# Fitting a nanobody to an acidic helical face of a DUF3791 protein

This site on a bacterial DUF3791 domain-containing protein asks a binder to cover nonpolar side chains that lie among charged ones. The target's Phe55, Phe59, Val62 and Ile78 share a mostly helical surface with the acids Glu54, Glu58, Asp61, Glu63 and Asp74, and with Lys51 and Lys81. Burying nonpolar groups is generally favorable, but taking water from a charge is costly unless it finds a partner.

Target sequence: MVKKLKLPEGEGGMTKTDRNILEYIVVCISEFAVRYGMHMKDAYIYLKQYKGIEFLKEFYDVEHTLSFDDVLDDLYAICRKNGGAA

Starting nanobody (VHH): DVQLQASGGGSVQAGGSLRLSCVASQNLSINTKFGWYRQVPGSQRERVALISRGFTVYAGSVEGRFTISRDNAKNSIYLQMNNLKPEDSAVYYCRAFLRRSYWGQGTQVTVSS

The two are predicted to dock like this:
Amino acid sequence: MVKKLKLPEGEGGMTKTDRNILEYIVVCISEFAVRYGMHMKDAYIYLKQYKGIEFLKEFYDVEHTLSFDDVLDDLYAICRKNGGAA
Amino acid sequence: DVQLQASGGGSVQAGGSLRLSCVASQNLSINTKFGWYRQVPGSQRERVALISRGFTVYAGSVEGRFTISRDNAKNSIYLQMNNLKPEDSAVYYCRAFLRRSYWGQGTQVTVSS
């Protein structure tokens, strides 16, 4: 295991679970960018603006057990319901 | 300790509709998340729909045909299932997301062609 992956432990305010959720969100942004042909910065802005990031945080316990195809379908649908055009 | 009572299953022909209900044994916070899952023998339970205060989401296979909803006054979660297909046949379970997940006992849905 890479020692950098352990650096945030004991800093207070962020647990290993919180870090796992953040890492998962980063991967989801990357996968979304690839599927929809976007720069990763633009995918992040879009997912943040149309509640995709909020959804991933709220439903991490379900979403991280699904295939990325299912997760990206969820993100697409959620963003569209919240005003997104992509 | 929360108990969930699922009901509303039954037999219906393809193209038909059913409405599943899930009643919680106690009032749950408006922020409590819920889901409907289904299972056929020999397979894992699969997610059908999720609901929270801010979100609803559906499996692709039921999108546009199923609707999850919550009635806080009745402490109930519903799954309206329209345009049912034989592949929708399964035992349907409701799930509440608390400190741990609590599951209903399931209700059988059988769709004949």

Numbering runs sequentially along each chain and follows no antibody scheme. All structures and binding outcomes here are computed predictions of the interface, untested by experiment. Each step mutates the parent, meaning the best design so far.

## CDR3 and the edges of CDR2

Step 1 combines p.Thr56Val in CDR2 with p.Phe97Tyr in CDR3. Thr56 hydrogen-bonds to target Lys81 through both backbone and side chain, while Phe97 rests against target Asp61 and Val62. The result is a large predicted loss. Val56 keeps only the backbone bond, Tyr97 contacts only Val62, and binder Lys33 loses its salt bridge to Asp61. The missing threonine hydroxyl may matter, but neither mutation is isolated.

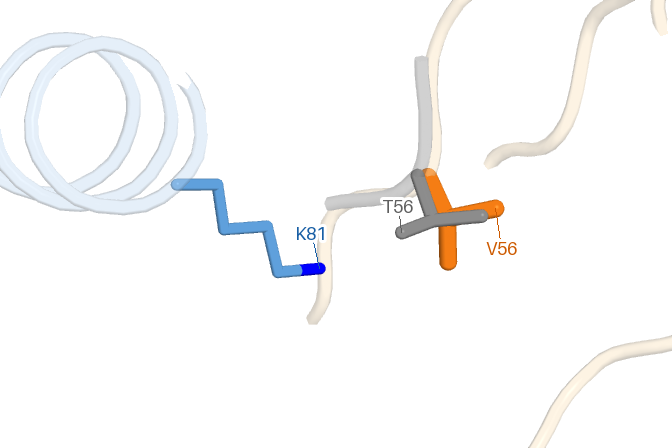
The p.Thr56Val site beside target Lys81, with the old side chain gray, the new one orange and the target blue. Dashes in these pictures mark polar contacts in a single prediction; a bond that most other predictions lack is treated as absent in the text.

Step 2 makes p.Phe97Ile, replacing the ring that lies on target Asp61 and Val62. Predicted binding is essentially unchanged, and the parent stays. Ile97 only grazes those residues and the Lys33 bridge disappears, while binder framework residue Arg47 gains contact with target Leu66. The ring appears dispensable.

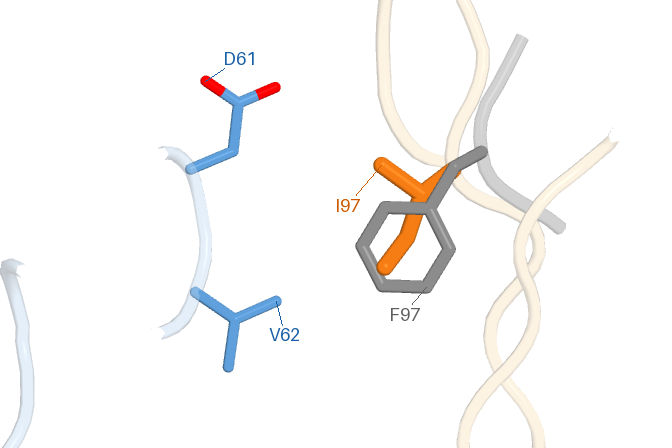
The p.Phe97Ile site with target Asp61 and Val62.

Step 3 pairs p.Ser29Asp in CDR1 with p.Gly54Arg in CDR2, where neither old residue has a steady target contact. The pair is predicted to strengthen binding and becomes the parent. Asp29 still has no partner, but Arg54 forms salt bridges with target Glu54 and Glu58, a plausible source of the gain because its broad cationic tip can serve neighboring acids. Binder Phe97 also loses contact with target Asp61.

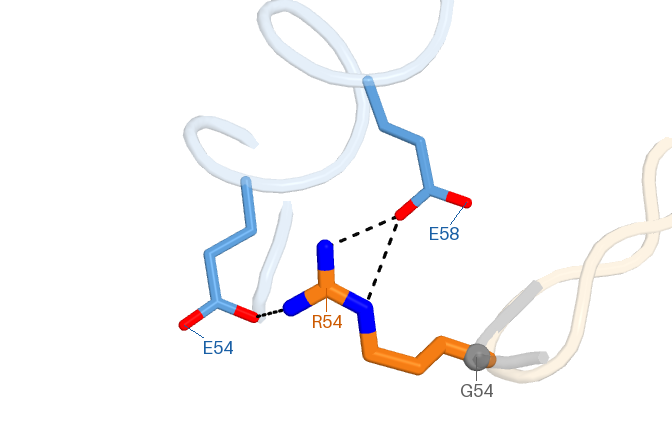
The p.Gly54Arg site with target Glu54 and Glu58.

## The target surface from Glu54 to Val62

Step 4 introduces p.Lys33Ile in CDR1. The lysine hydrogen-bonds to the backbone of target Glu58 and leans on target Phe59. This mutation is expected to reduce affinity sharply. Ile33 contacts target Phe59 and Val62 but cannot donate that bond, and binder Thr56 loses its backbone bond to target Lys81. Nonpolar contact seems a poor substitute for the amine.

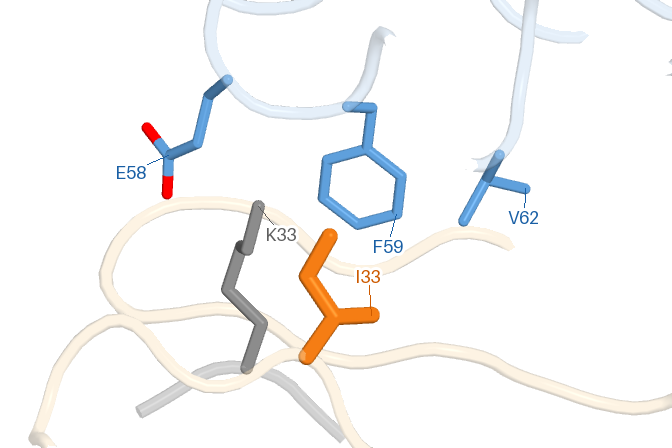
The p.Lys33Ile site with target Glu58, Phe59 and Val62.

Step 5 changes CDR2 with p.Ser52Glu and p.Arg54Ile. Ser52 hydrogen-bonds to target Glu58 and touches Phe59, while Arg54 bridges target Glu54 and Glu58. A large predicted loss follows, and the model cannot place the binder reliably. Adding an acid while removing a base probably suits this acidic patch badly, though the separate effects are unknown.

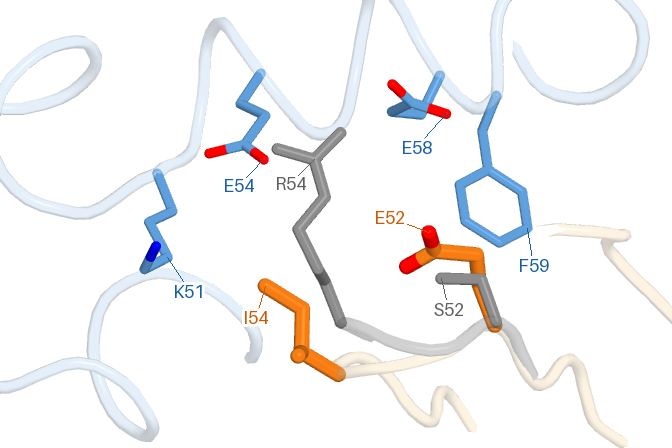
The p.Ser52Glu and p.Arg54Ile sites with target Lys51, Glu54, Glu58 and Phe59.

Step 6 applies p.Phe97Ile to the current parent, in which the ring contacts only target Val62. The variant is expected to be a stronger binder and is carried forward. Ile97 again just brushes target Asp61 and Val62, so the contacts do not explain the gain. A mutation that is neutral in one background can help in another.

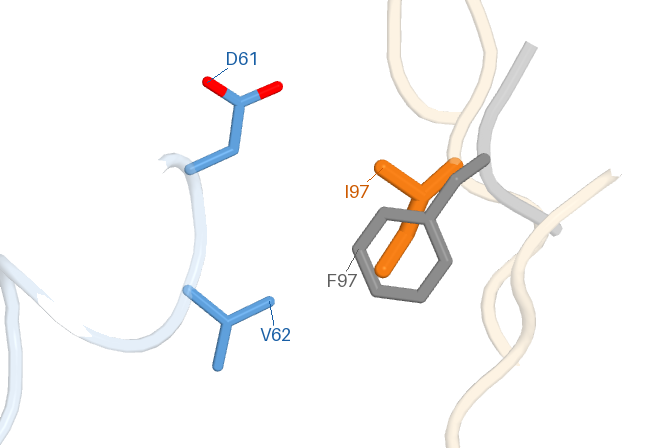
The p.Phe97Ile site near target Asp61 and Val62.

## The CDR2 contact surface

Step 7 makes p.Val57Phe, where valine sits against target Phe55, Asp74 and Ile78. It is predicted to weaken binding greatly. Phe57 keeps Asp74 and Ile78 but loses the target's Phe55, suggesting that the ring is too bulky to settle where valine does.

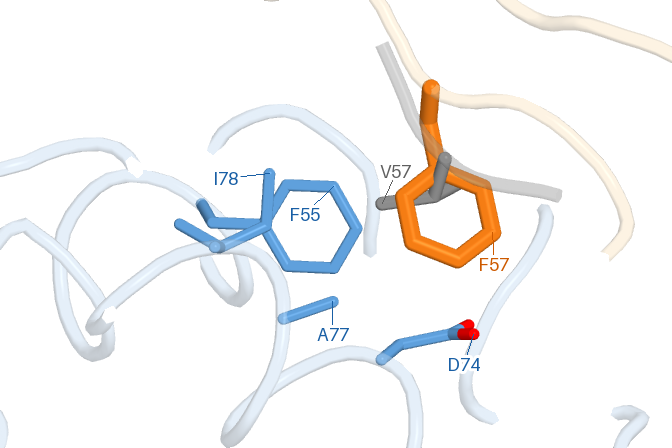
The p.Val57Phe site with target Phe55, Asp74, Ala77 and Ile78.

In step 8, p.Arg54Phe replaces the arginine paired with target Glu54 and Glu58. The predicted loss is large, and no dependable binding orientation emerges. Lost salt bridges probably contribute, but the starting glycine docks without them, so a bulky nonpolar ring beside the acids may carry its own cost.

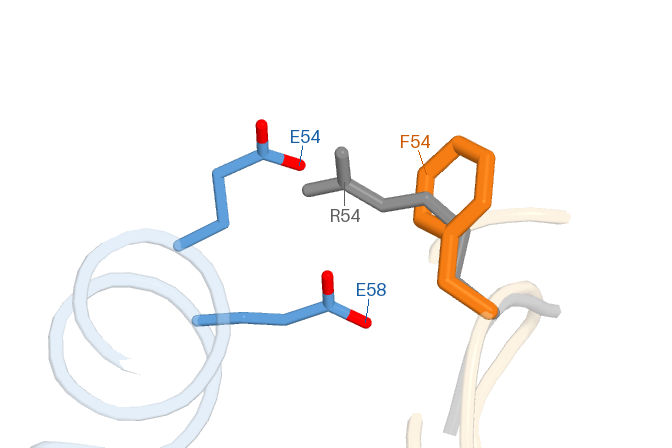
The p.Arg54Phe variant laid onto the parent's pose, with target Glu54 and Glu58.

Step 9 tests p.Ser52Lys at the serine that bonds to target Glu58 and touches Phe59. The variant is expected to be a much weaker binder. Lys52 contacts both and forms a salt bridge with Glu58, but binder Arg54 loses its own bridge to that acid and lies near the like charge of target Lys51. Binder Lys33 and Phe55 also lose packing against that glutamate. The long side chain apparently disrupts more than it adds.

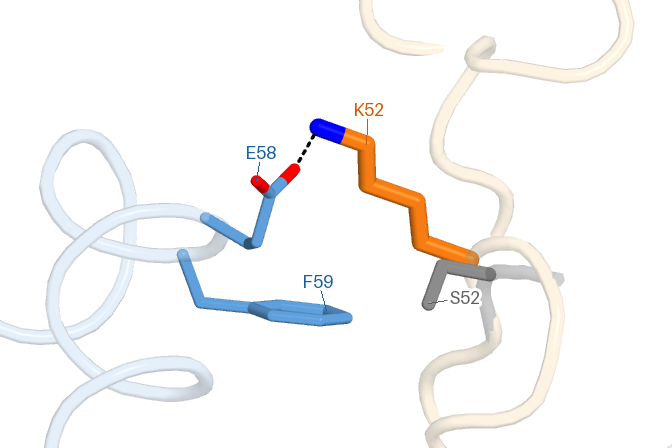
The p.Ser52Lys site with target Glu58 and Phe59.

Step 10 brings p.Phe55Asn to the binder, whose ring spans target Lys51, Glu54, Phe55, Glu58, Phe59 and Ile78. The mutation is expected to reduce affinity severely, and the complex has no trustworthy arrangement. A small polar amide probably cannot replace such broad packing against aromatic rings and side-chain carbons.

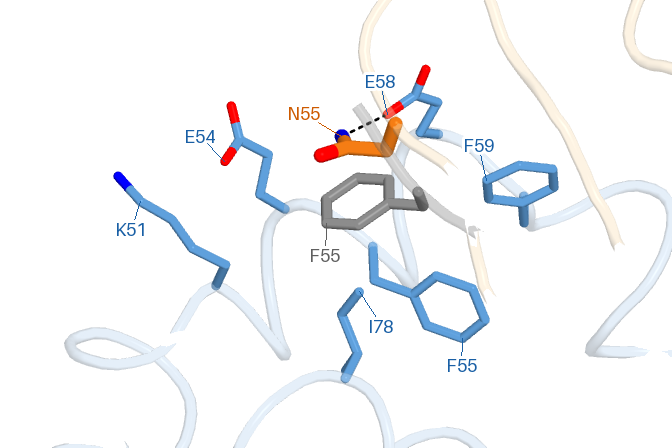
The binder's p.Phe55Asn site with target Lys51, Glu54, Phe55, Glu58, Phe59 and Ile78.

Step 11 makes p.Val57Asn at the valine touching target Phe55, Asp74 and Ile78. Predicted affinity holds about level, and the parent keeps valine. Asn57 still contacts target Phe55 and hydrogen-bonds to Asp74, perhaps offsetting the lost Ile78 contact. Together with step 7, this suggests that size matters more than polarity here.

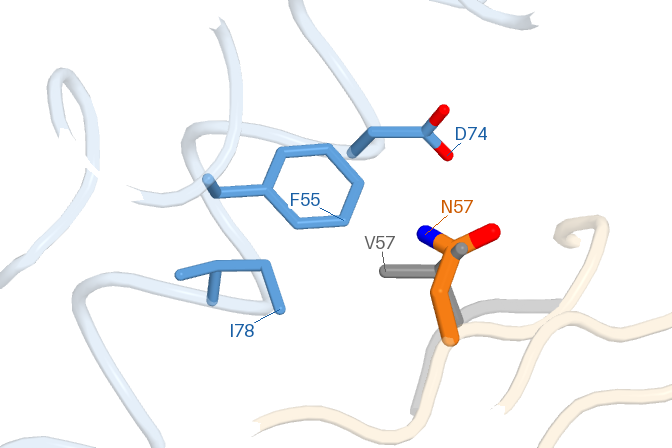
The p.Val57Asn site with target Phe55, Asp74 and Ile78.

## CDR1 and the acidic patch

Step 12 is the reversion p.Asp29Ser, at a residue with no lasting target contact. It is predicted to leave binding much the same, so Asp29 stays. Ser29 finds no partner either, which supports Arg54 as the source of the gain in step 3.

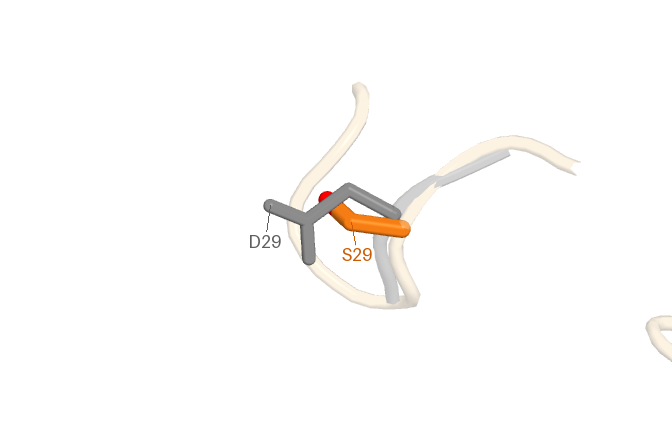
The p.Asp29Ser site, with no target residue close enough to draw.

Step 13 tries p.Lys33His. In this parent, the lysine bonds to the backbone of target Glu58 and lies along Glu58 and Phe59. The outcome is a large predicted loss, with the binder's placement left uncertain. Histidine is shorter and mostly uncharged, so it probably cannot reproduce the reach and charge of lysine.

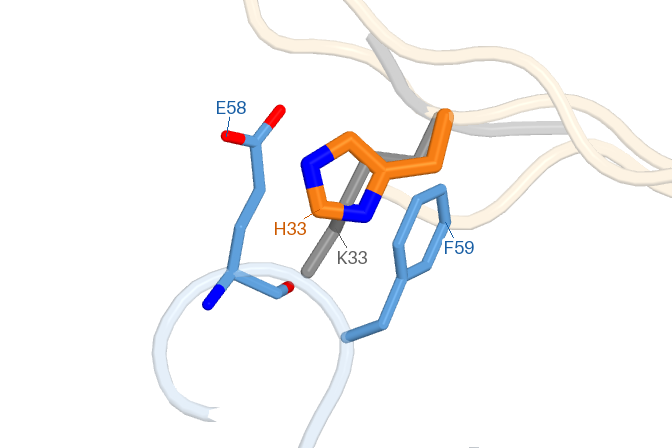
The p.Lys33His site with target Glu58 and Phe59.

Step 14 joins p.Lys33Ile with p.Arg54Glu, replacing both the donor to the target's Glu58 backbone and the partner of target Glu54 and Glu58. Together they are predicted to weaken binding. Ile33 keeps the packing without the bond, and binder Glu54 bridges to target Lys51 but sits near the like-charged target Glu54. Binder Thr56 also loses its side-chain bond to target Lys81. The new bridge may explain why the loss is milder than in step 4, although the parents differ.

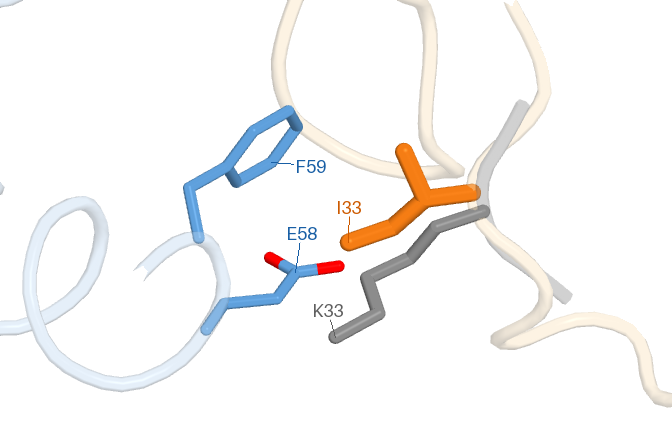
The p.Lys33Ile site with target Glu58 and Phe59.

## Charged partners along CDR2

Step 15 makes p.Tyr58Glu in CDR2, where the tyrosine only skims target Asp74 and Lys81. The mutation is expected to enhance affinity and enters the parent. Binder Glu58 forms a salt bridge with target Lys81, while binder Lys33 loses packing against target Glu58. Exchanging a marginal contact for a charge pair is the likely benefit.

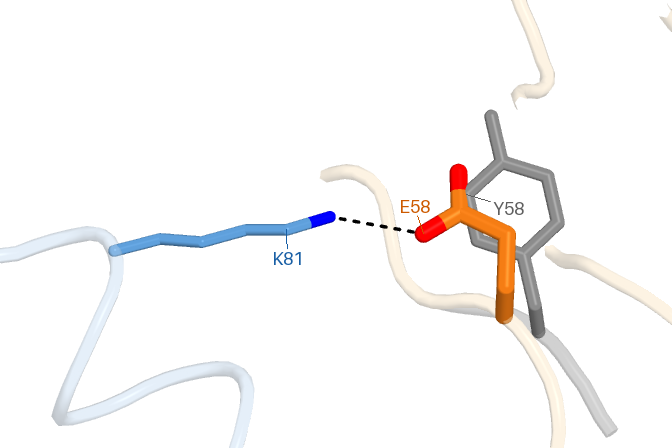
The binder's p.Tyr58Glu site with target Lys81.

Step 16 combines p.Ser52Thr and p.Arg54Ile. The serine contacts target Glu58 and Phe59, and the arginine pairs with target Glu54 and Glu58. This design is expected to be a far weaker binder, and its docking is unresolved. Isoleucine cannot form the bridges, and threonine's extra methyl may crowd the site, but their contributions cannot be separated.

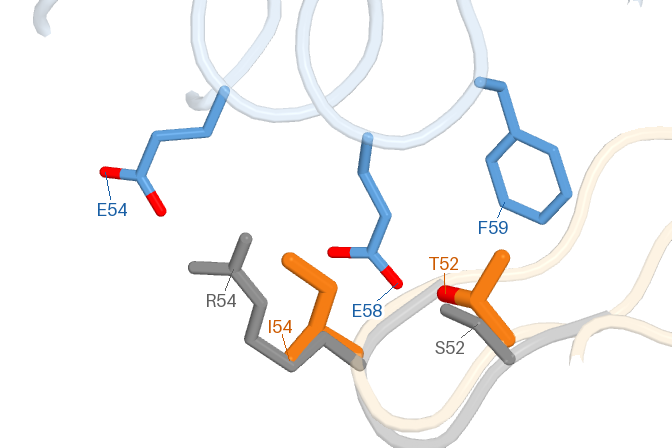
The p.Ser52Thr and p.Arg54Ile variant laid onto the parent's pose, with target Glu54, Glu58 and Phe59.

Step 17 pairs p.Arg54Leu with p.Ile97Thr. Arg54 bridges target Glu54 and Glu58, while Ile97 lightly touches target Asp61 and Val62. The result is a predicted loss. Leu54 scarcely reaches the glutamates, and Thr97 only grazes Asp61. Missing salt bridges would fit the other Arg54 replacements, though Thr97 may contribute.

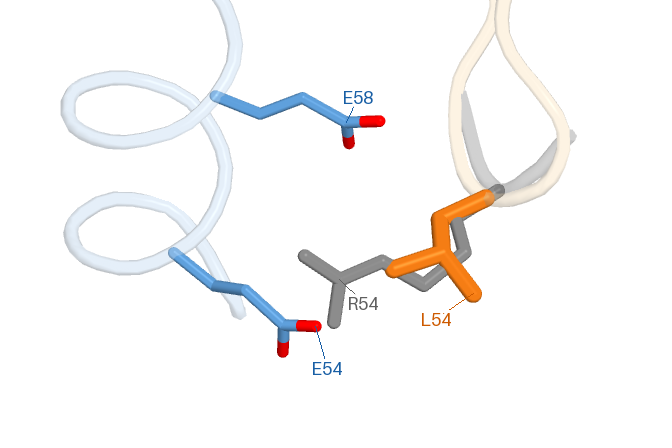
The p.Arg54Leu site with target Glu54 and Glu58.

## The whole interface

The best design comes from step 15 and carries p.Ser29Asp, p.Gly54Arg, p.Tyr58Glu and p.Phe97Ile. It shows a large predicted gain over the start, with a confidently modelled interface.

Final sequence: DVQLQASGGGSVQAGGSLRLSCVASQNLDINTKFGWYRQVPGSQRERVALISRRFTVEAGSVEGRFTISRDNAKNSIYLQMNNLKPEDSAVYYCRAILRRSYWGQGTQVTVSS

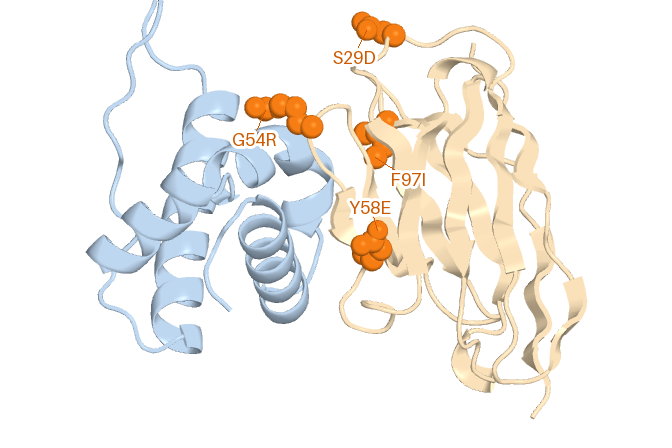
The final complex, with the target pale blue, the binder pale orange and side chains that differ from the start as orange spheres.

The predictions favor a nonpolar center surrounded by matched charges. Binder Phe55 supplies broad aromatic packing, and position 57 suits a compact residue, either valine or asparagine. Arg54 pairs with the target's Glu54 and Glu58, while Lys33 reaches the target's Glu58 backbone and Asp61. A small Ser52 bonds to target Glu58, and binder Thr56 and Glu58 engage target Lys81. Binder Leu50 covers target Phe59 and Val62, and binder Arg47 bridges target Glu63 and Asp74, though neither is varied. Position 97 needs no ring, and position 29 accepts serine or aspartate.

The predictions disfavor bulk at binder position 57, long charged residues at 52, a small polar residue at 55, nonpolar or acidic residues at 54, and isoleucine or histidine at 33. They favor a new charge where it meets an opposite one without displacing an existing partner.